# A nanobody against an anti-sigma factor antagonist, mutation by mutation

The starting design was a nanobody modeled against a mostly helical face of an anti-sigma factor antagonist from Bacillaceae. All structures and binding outcomes here were computed, and none was tested by experiment.

Target sequence: MEEFVKVTKKRDGNVCTIYIDGFLDYSTIDPFTEEIISIEESVQQVIIDCSELEFIDSTGIGAIINLLHVSREKKFQIQLDGMNEAVKDLFQTIGLFEIMKSFNEGGN

Starting nanobody: QLQLVESGGGLVQAGGSMRLSCAASGSFSSFSDGWHRQAPGKQRELVAAILFGETVYDDSVKGRFTISRDNTKNTVYLQMNSLKVEDTAVYYCARVPLDRDNYAYWGQGTQVTVSS

This is the structural model for those sequences.
């Protein structure tokens, strides 16, 4: 069964917010990837708003890691907001928050 | 059915070294591996993890511990060097299959005791 998704991006000054509604998986990867690629060079912070994120699989997690590499290249900070408890617990267990912290600190 | 079995724990003097092993059964195409620890009266905390080729360590162990994986043996290791009394804990390996339900599987735990 194909899952629904809506990915939108909004910019306010130096902050770019990417909203994910639904499932972040193989069916949503292309729109999410396109939003990552289109992040302008003047953006200093990217917020991934997960308040409507229902599920994420390995493809979605891989895309977040790709965004971390882009953040190092384009020199912006990344923040995840609004995760439900299941998503938050998953990210904590697999070490994603610690990986993000390393990238935000410059990955010296 | 995924099962994880830790081994290699025990008693060691401060400054010493120890290698933990975690043998996994079952087959998955996408997963995360990690080591967590729980000291008496404390919550379980992440020690180290491997996620899609990225490795991460808790600040308290960075430079002293190394996580690695041997895919041919389906085994995850934690090499612990320069051990401190504060490293005393039960160490658990965890695997999270990420192509299915994202349910975390935990081993039974192995005690590591570091004496001064």
């Amino acid at each position: 069964m194909e899952e629904f998704v809506k990915v939108t991006k909004k910019r306010d000054g130096n902050v770019c917010t990417i909203y994910i509604d639904g499932f972040l998986d193989y069916s949503t990867i292309d729109p999410f990837t396109e939003e990552i690629i289109s992040i302008e060079e003047s953006v200093q912070q990217v917020i991934i708003d997960c308040s409507e994120l229902e599920f994420i699989d390995s493809t979605g997690i891989g895309a977040i890691i790709n965004l971390l590499h882009v953040s190092r290249e384009k020199k912006f900070q990344i923040q995840l907001d609004g995760m439900n408890e299941a998503v938050k617990d998953l990210f904590q267990t697999i070490g994603l928050f610690e990986i993000m912290k390393s990238f935000n600190e410059g990955g010296n | 059915q995924l099962q994880l079995v830790e081994s290699g724990g025990g008693l060691v003097q401060a400054g010493g070294s120890m290698r933990l092993s975690c043998a996994a059964s079952g087959s998955f195409s996408s997963f995360s591996d990690g080591w967590h620890r729980q000291a008496p009266g404390k919550q379980r905390e992440l020690v180290a993890a491997i996620l899609f080729g990225e490795t991460v360590y808790d600040d308290s162990v960075k430079g002293r511990f190394t996580i690695s994986r041997d895919n041919t043996k389906n085994t995850v290791y934690l090499q612990m060097n320069s051990l401190k009394v504060e490293d005393t804990a039960v160490y658990y390996c965890a695997r999270v299959p990420l192509d299915r339900d994202n349910y975390a599987y935990w081993g039974q735990g192995t005690q590591v005791t570091v004496s001064s």

Numbering runs sequentially along each chain. In the binder's second complementarity-determining region (CDR2), Leu51 and Phe52 covered a hydrophobic patch that included target Ile61, Ile65, Ile94 and Ile99. CDR1 touched target Ile94, CDR3 reached target Ile56 and Ser58, and framework residues His36 and Trp106 met target Thr93. Each design was made from the incumbent, the best so far, and compared with it.

## 1. V56L

Binder Val56, in CDR2, rested against target Glu98 and Ile99. The V56L variant was predicted to bind worse and was dropped. Leucine kept both neighbors and added target Gly95, but binder Glu54 lost touch with target Ile99. The longer branch may have disturbed the packing beside it.

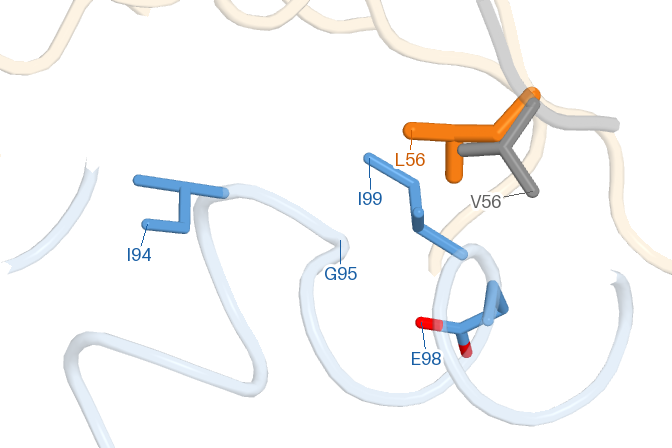
V56L near target Ile94, Gly95, Glu98 and Ile99, with the old side chain gray, the new one orange and target residues blue. The close-ups each come from a single predicted structure, whose polar contacts are dashed; the text follows the consensus of the predictions, so the two can differ.

## 2. S32V

Binder Ser32, in CDR1, touched target Ile94. With S32V, engagement with the target likely remained steady, and the incumbent stayed. Valine met the same isoleucine, and binder Phe31 reached target Ser58 and Ile61. Binder Phe52, Glu54 and Val96 lost packing, however, so the changes may have canceled out.

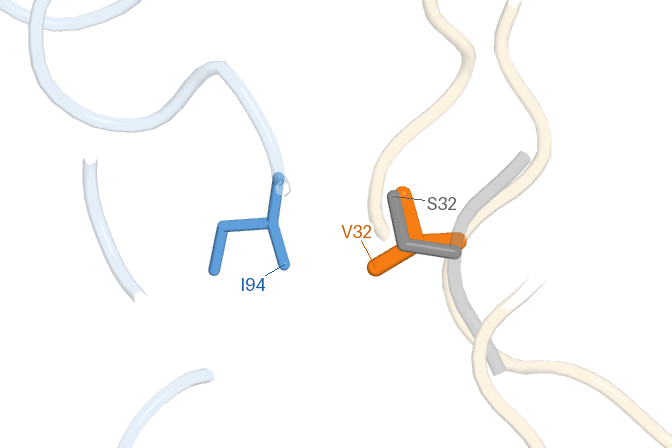
S32V beside target Ile94.

## 3. S32T and R100D

Threonine replaced binder Ser32 beside target Ile94, while aspartate replaced CDR3 Arg100, which grazed target Phe55. This form performed on a par with the incumbent in the predictions and was not kept.

Binder Thr32 still touched target Ile94, whereas Asp100 found no stable partner. Binder Phe31 again gained packing, perhaps offsetting losses that included the backbone hydrogen bond from binder Leu98 to target Ser58.

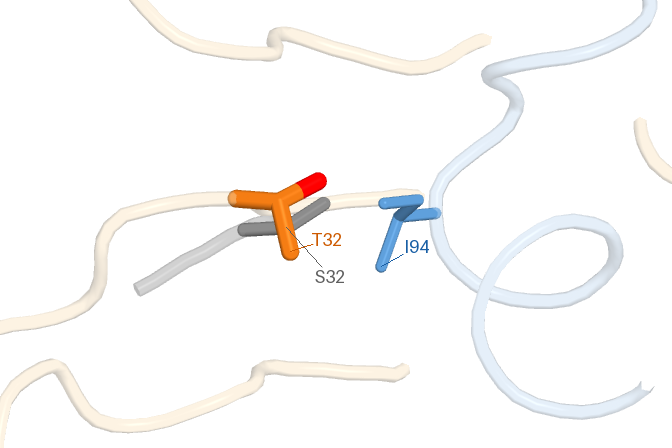
S32T beside target Ile94.

## 4. S32W

A large indole replaced the hydroxyl of binder Ser32, next to target Ile94. S32W was predicted to hinder binding and was set aside. Tryptophan made a hydrogen bond to the backbone of target Ile94, but binder His36 lost both its bond and its packing with target Thr93. Accommodating the ring probably cost more than the new bond returned.

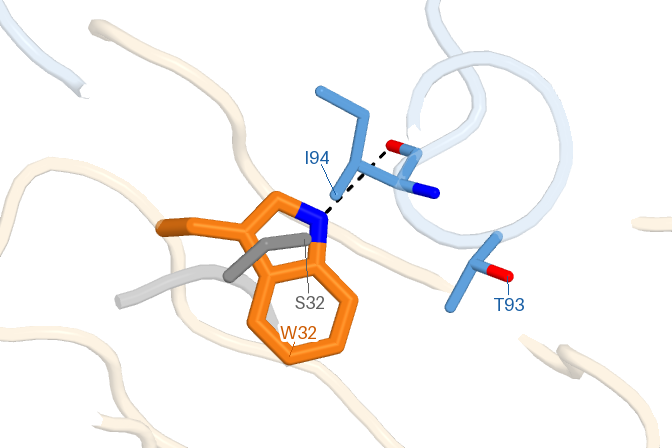
S32W with target Thr93 and Ile94.

## 5. F31Y and R100P

Binder Phe31, which had no steady partner in the incumbent, became tyrosine, and binder Arg100, at the edge of target Phe55, became proline. Predicted affinity declined, and both mutations were discarded.

Neither new residue gained a contact, while binder Leu51 and Phe52 came away from target Ile65, and binder Leu98 from target Ile61. Proline may have constrained CDR3, but its effect could not be separated from the tyrosine's.

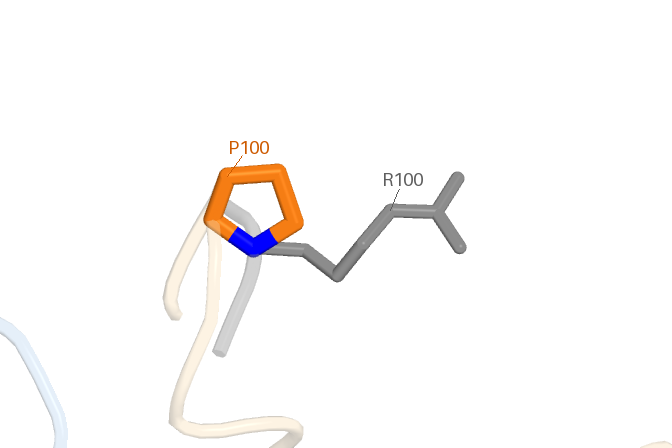
R100P, with no target residue near enough to draw.

## 6. A49G

Binder Ala49, in CDR2, only brushed target Ile94 and Gly95. The A49G variant brought no predicted gain or loss, so alanine stayed. Glycine made no lasting contact, which suggested that the methyl group had contributed little.

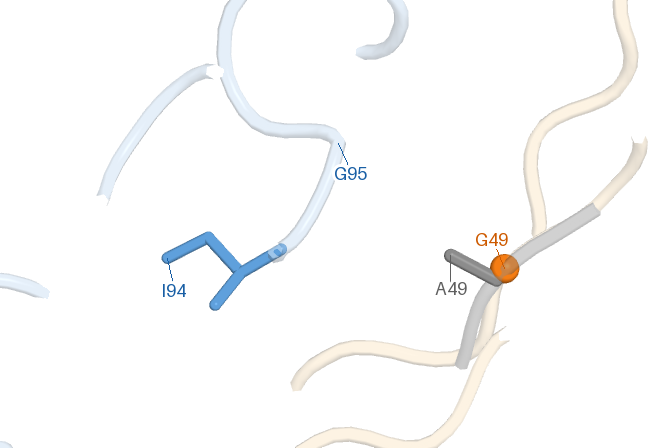
A49G near target Ile94 and Gly95.

## 7. L51F

Binder Leu51 sat among target Ile61, Ile65, Ile94, Leu96 and Ile99. With L51F, engagement likely faded, and leucine was retained. The ring traded target Ile61 for Gly95. Although binder Phe31 gained packing, hydrogen bonds broke between binder Glu54 and target His69 and between binder Leu98 and target Ser58. A flat ring apparently fitted this patch less well than a branched chain.

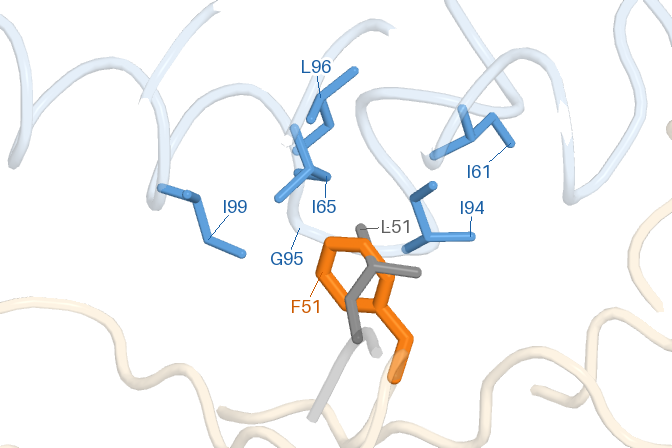
L51F among target Ile61, Ile65, Ile94, Leu96 and Ile99.

## 8. L51W

Tryptophan next replaced binder Leu51 in the same aliphatic cluster. L51W hindered modeled binding and was rejected. It preserved leucine's partners and added a hydrogen bond to the backbone of target Ile94. Yet binder Phe52 and Glu54 lost packing, and binder Asp59 lost its salt bridge to target Lys101. As with phenylalanine, extra bulk seemed to unsettle the surrounding interface.

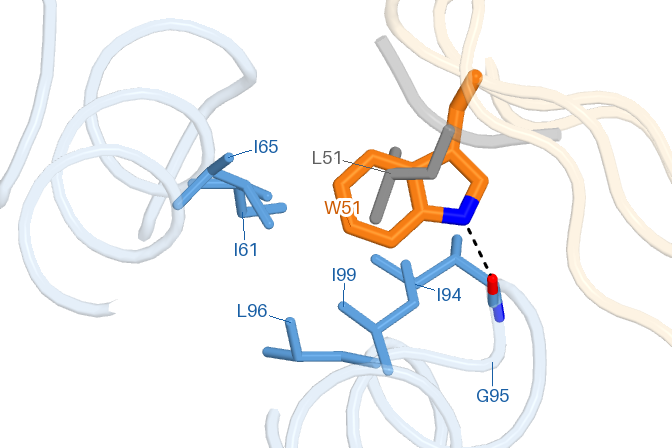
L51W among target Ile61, Ile65, Ile94, Leu96 and Ile99.

## 9. L98D

Binder Leu98, in CDR3, lay against target Ser58 and Ile61 and shared a backbone hydrogen bond with that serine. For the L98D variant, predicted affinity improved, making it the incumbent.

Aspartate gave up the packing but hydrogen-bonded to target Ser58, and binder Phe31 settled onto target Ser58, Ile61 and Ile94. A short polar side chain may have satisfied the serine while leaving room for the ring, outweighing losses at binder Phe52, Asp59 and Val96.

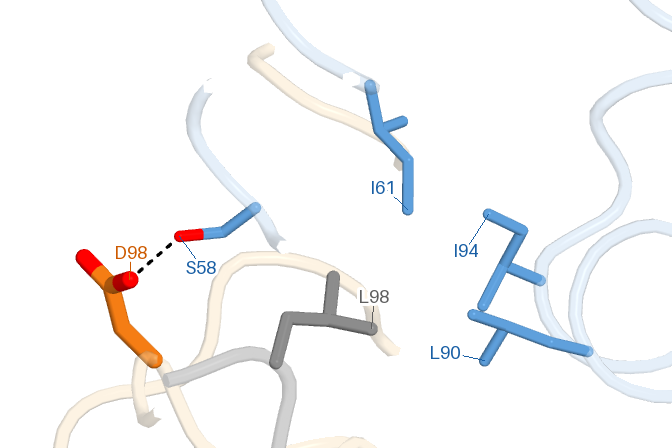
L98D with target Ser58, Ile61, Leu90 and Ile94.

## 10. S32Y and D98T

Binder Ser32, against target Ile94, became tyrosine, and binder Asp98, bonded to target Ser58, became threonine. Computed affinity declined sharply, and the incumbent stood.

Binder Thr98 bonded to target Ser58 through its own backbone. Binder Tyr32 bonded to the backbone of target Thr93, while binder His36 lost its hold on that residue. The resemblance to S32W suggested crowding by the ring, though removing the aspartate could also have mattered.

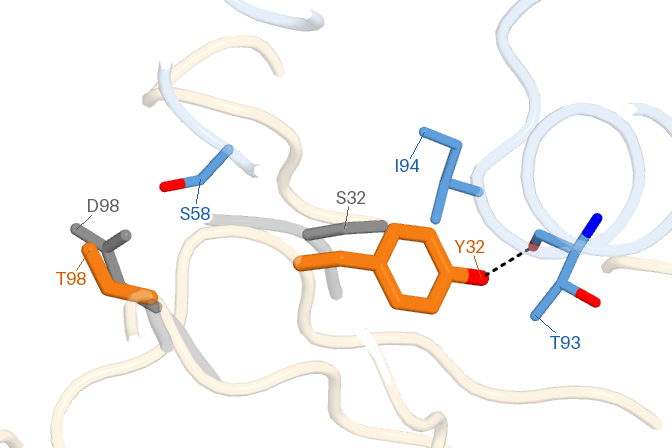
S32Y and D98T with target Ser58, Thr93 and Ile94.

## 11. V56A

Binder Val56, still against target Glu98 and Ile99, was shortened to alanine. The V56A variant was a keeper, predicted to bind better. Alanine held both partners, binder Leu46 reached target Gly95, and binder Phe52 regained target Ile65. The salt bridge from binder Asp59 to target Lys101 also returned. The benefit therefore seemed to come from how the surrounding residues settled.

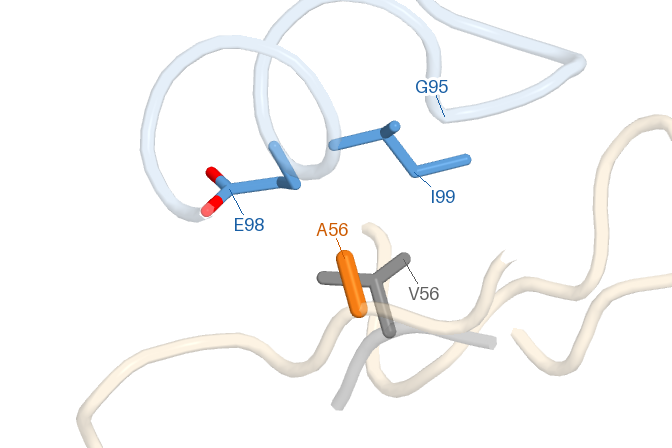
V56A near target Gly95, Glu98 and Ile99.

## 12. D98L

Binder Asp98, hydrogen-bonded to target Ser58, reverted to leucine. Engagement likely weakened, so aspartate stayed. Leucine recovered its original contacts, but binder Phe31 withdrew from target Ser58, Ile61 and Ile94. This mirrored design 9 and supported the idea that aspartate helped partly through the phenylalanine.

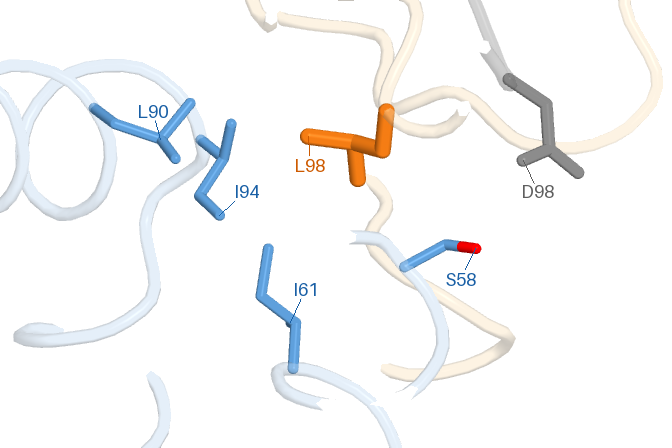
D98L near target Ser58, Ile61, Leu90 and Ile94, with the old binder overlaid on the new pose.

## 13. L51V and F52Y

Binder Leu51, in the hydrophobic patch, became valine, and binder Phe52, across target Ser58, Ile61, Gly62 and Ile65, became tyrosine. This form was computed to perform about as well as the incumbent and did not replace it.

Valine no longer reached target Ile61 or Leu96. Tyrosine left target Ile65 but hydrogen-bonded to the backbone of target Ser58. That bond may have compensated for thinner packing, although neither mutation was tried alone.

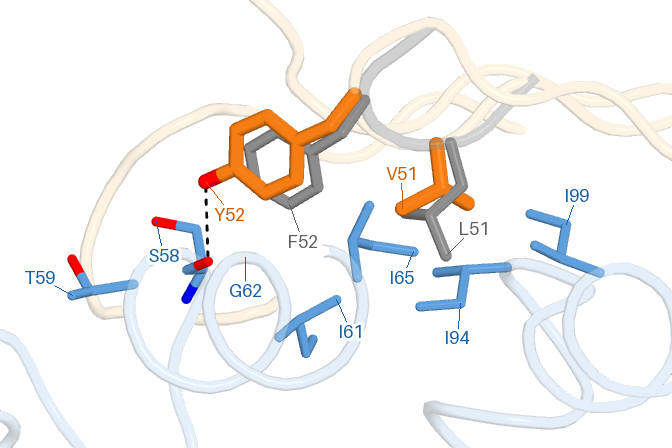
L51V and F52Y with target Ser58, Ile61, Gly62, Ile65, Ile94 and Ile99.

## 14. F52L and A56W

Leucine replaced binder Phe52 along the target helix from Ser58 to Ile65, and tryptophan replaced binder Ala56 beside target Glu98 and Ile99. Together they helped predicted binding, and both were carried forward.

Leucine kept the ring's partners except target Gly62, and tryptophan kept alanine's. Binder Glu54 moved from target Ile99 and Phe103 onto Ile65, while binder Arg100 settled against target Phe55. The pair may have improved the overall seating, and tryptophan's presence argued against a simple size limit at binder position 56.

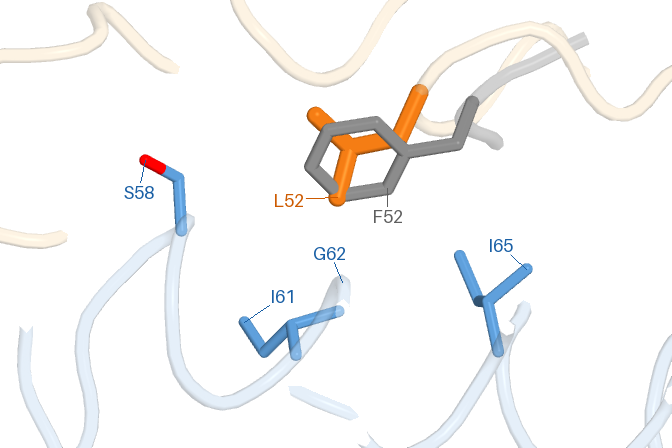
F52L beside target Ser58, Ile61, Gly62 and Ile65.

## 15. L51I and W56R

Binder Leu51, in the aliphatic cluster, became isoleucine, and binder Trp56, on target Glu98 and Ile99, became arginine. Predicted affinity fell steeply, and neither mutation was kept.

Isoleucine missed target Leu96. Arginine retained tryptophan's partners and bonded to the backbone of target Glu98, but formed no salt bridge with it. Binder Arg100 also lost its salt bridge to target Asp57. Altered branching, a charge beside a nonpolar surface, or both could have been responsible.

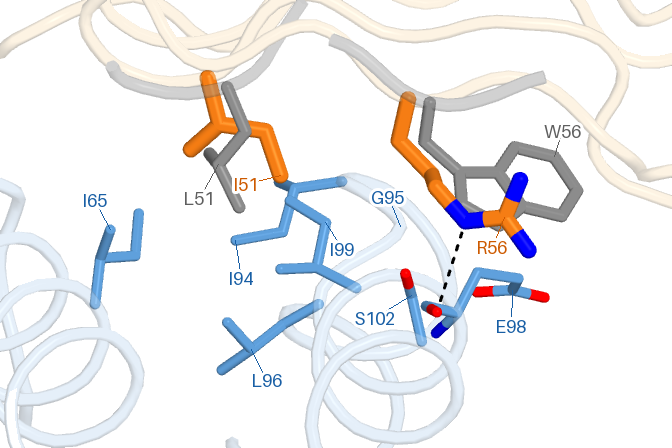
L51I and W56R with target Ile65, Ile94, Leu96, Glu98 and Ile99.

## 16. L52F

Binder Leu52, touching target Ser58, Ile61 and Ile65, reverted to phenylalanine. The L52F variant was expected to bind worse and was dropped. The ring regained target Gly62, but binder Phe31, Leu51 and Glu54 lost target Ile94, Ile61 and Ile65, respectively. This isolated an advantage for leucine when binder Trp56 was present, probably because it left its neighbors room to pack.

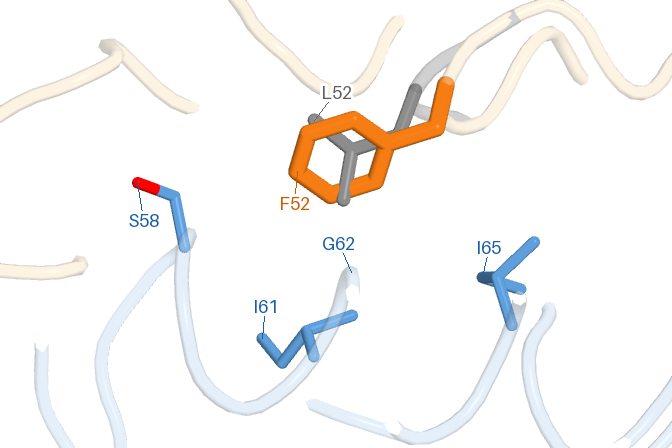
L52F beside target Ser58, Ile61, Gly62 and Ile65.

## 17. N102G

Binder Asn102, in CDR3, hydrogen-bonded to the backbone of target Ile56 and leaned on target Leu90. With N102G, engagement likely faded, and asparagine stayed. Glycine lost the bond and scarcely reached the leucine. The links from binder Asp98 to target Ser58 and from binder Arg100 to target Asp57 also vanished, suggesting that asparagine had braced the loop.

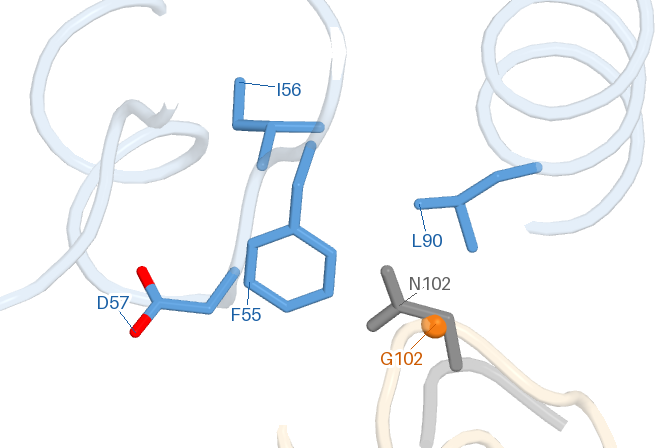
N102G with target Phe55, Ile56, Asp57 and Leu90.

## The resulting nanobody

Design 14 was the best overall, differing from the start by F52L, V56W and L98D. It was predicted to bind far better than the starting design, and its interface was modeled with confidence.

Final sequence: QLQLVESGGGLVQAGGSMRLSCAASGSFSSFSDGWHRQAPGKQRELVAAILLGETWYDDSVKGRFTISRDNTKNTVYLQMNSLKVEDTAVYYCARVPDDRDNYAYWGQGTQVTVSS

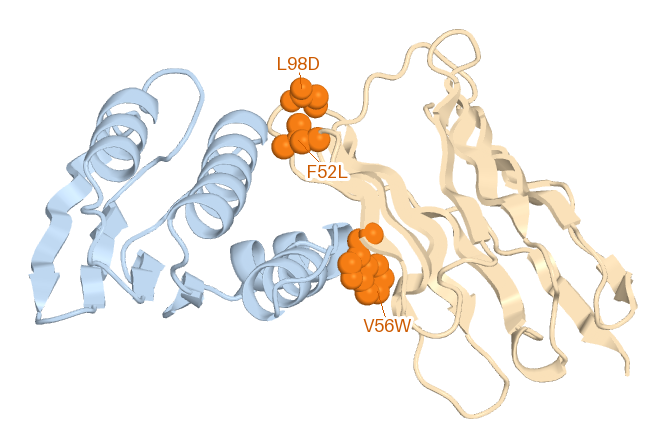
The final complex, with the target pale blue, the binder pale orange and side chains that differ from the start as orange spheres.

## What this target wants from a binder

The predictions favored medium-sized aliphatic side chains, binder Leu51 and Leu52, over the target's isoleucine-rich patch, with binder Phe31 alongside and a small residue at position 32. Binder position 56 covered target Glu98 and Ile99 without following a size rule: alanine beat valine, leucine did worse, and tryptophan's own contribution was never isolated.

In CDR3 they favored polar side chains, with Asp98 bonding to target Ser58 and Asn102 to the backbone of target Ile56. Binder Arg100 ended in salt bridges with target Glu3, Asp25 and Asp57, though it was never varied alone.

The predictions disfavored aromatic rings at binder positions 32 and 51, glycine at 102, and Ile51 paired with Arg56. A new hydrogen bond often failed to improve modeled binding when established contacts were lost around it.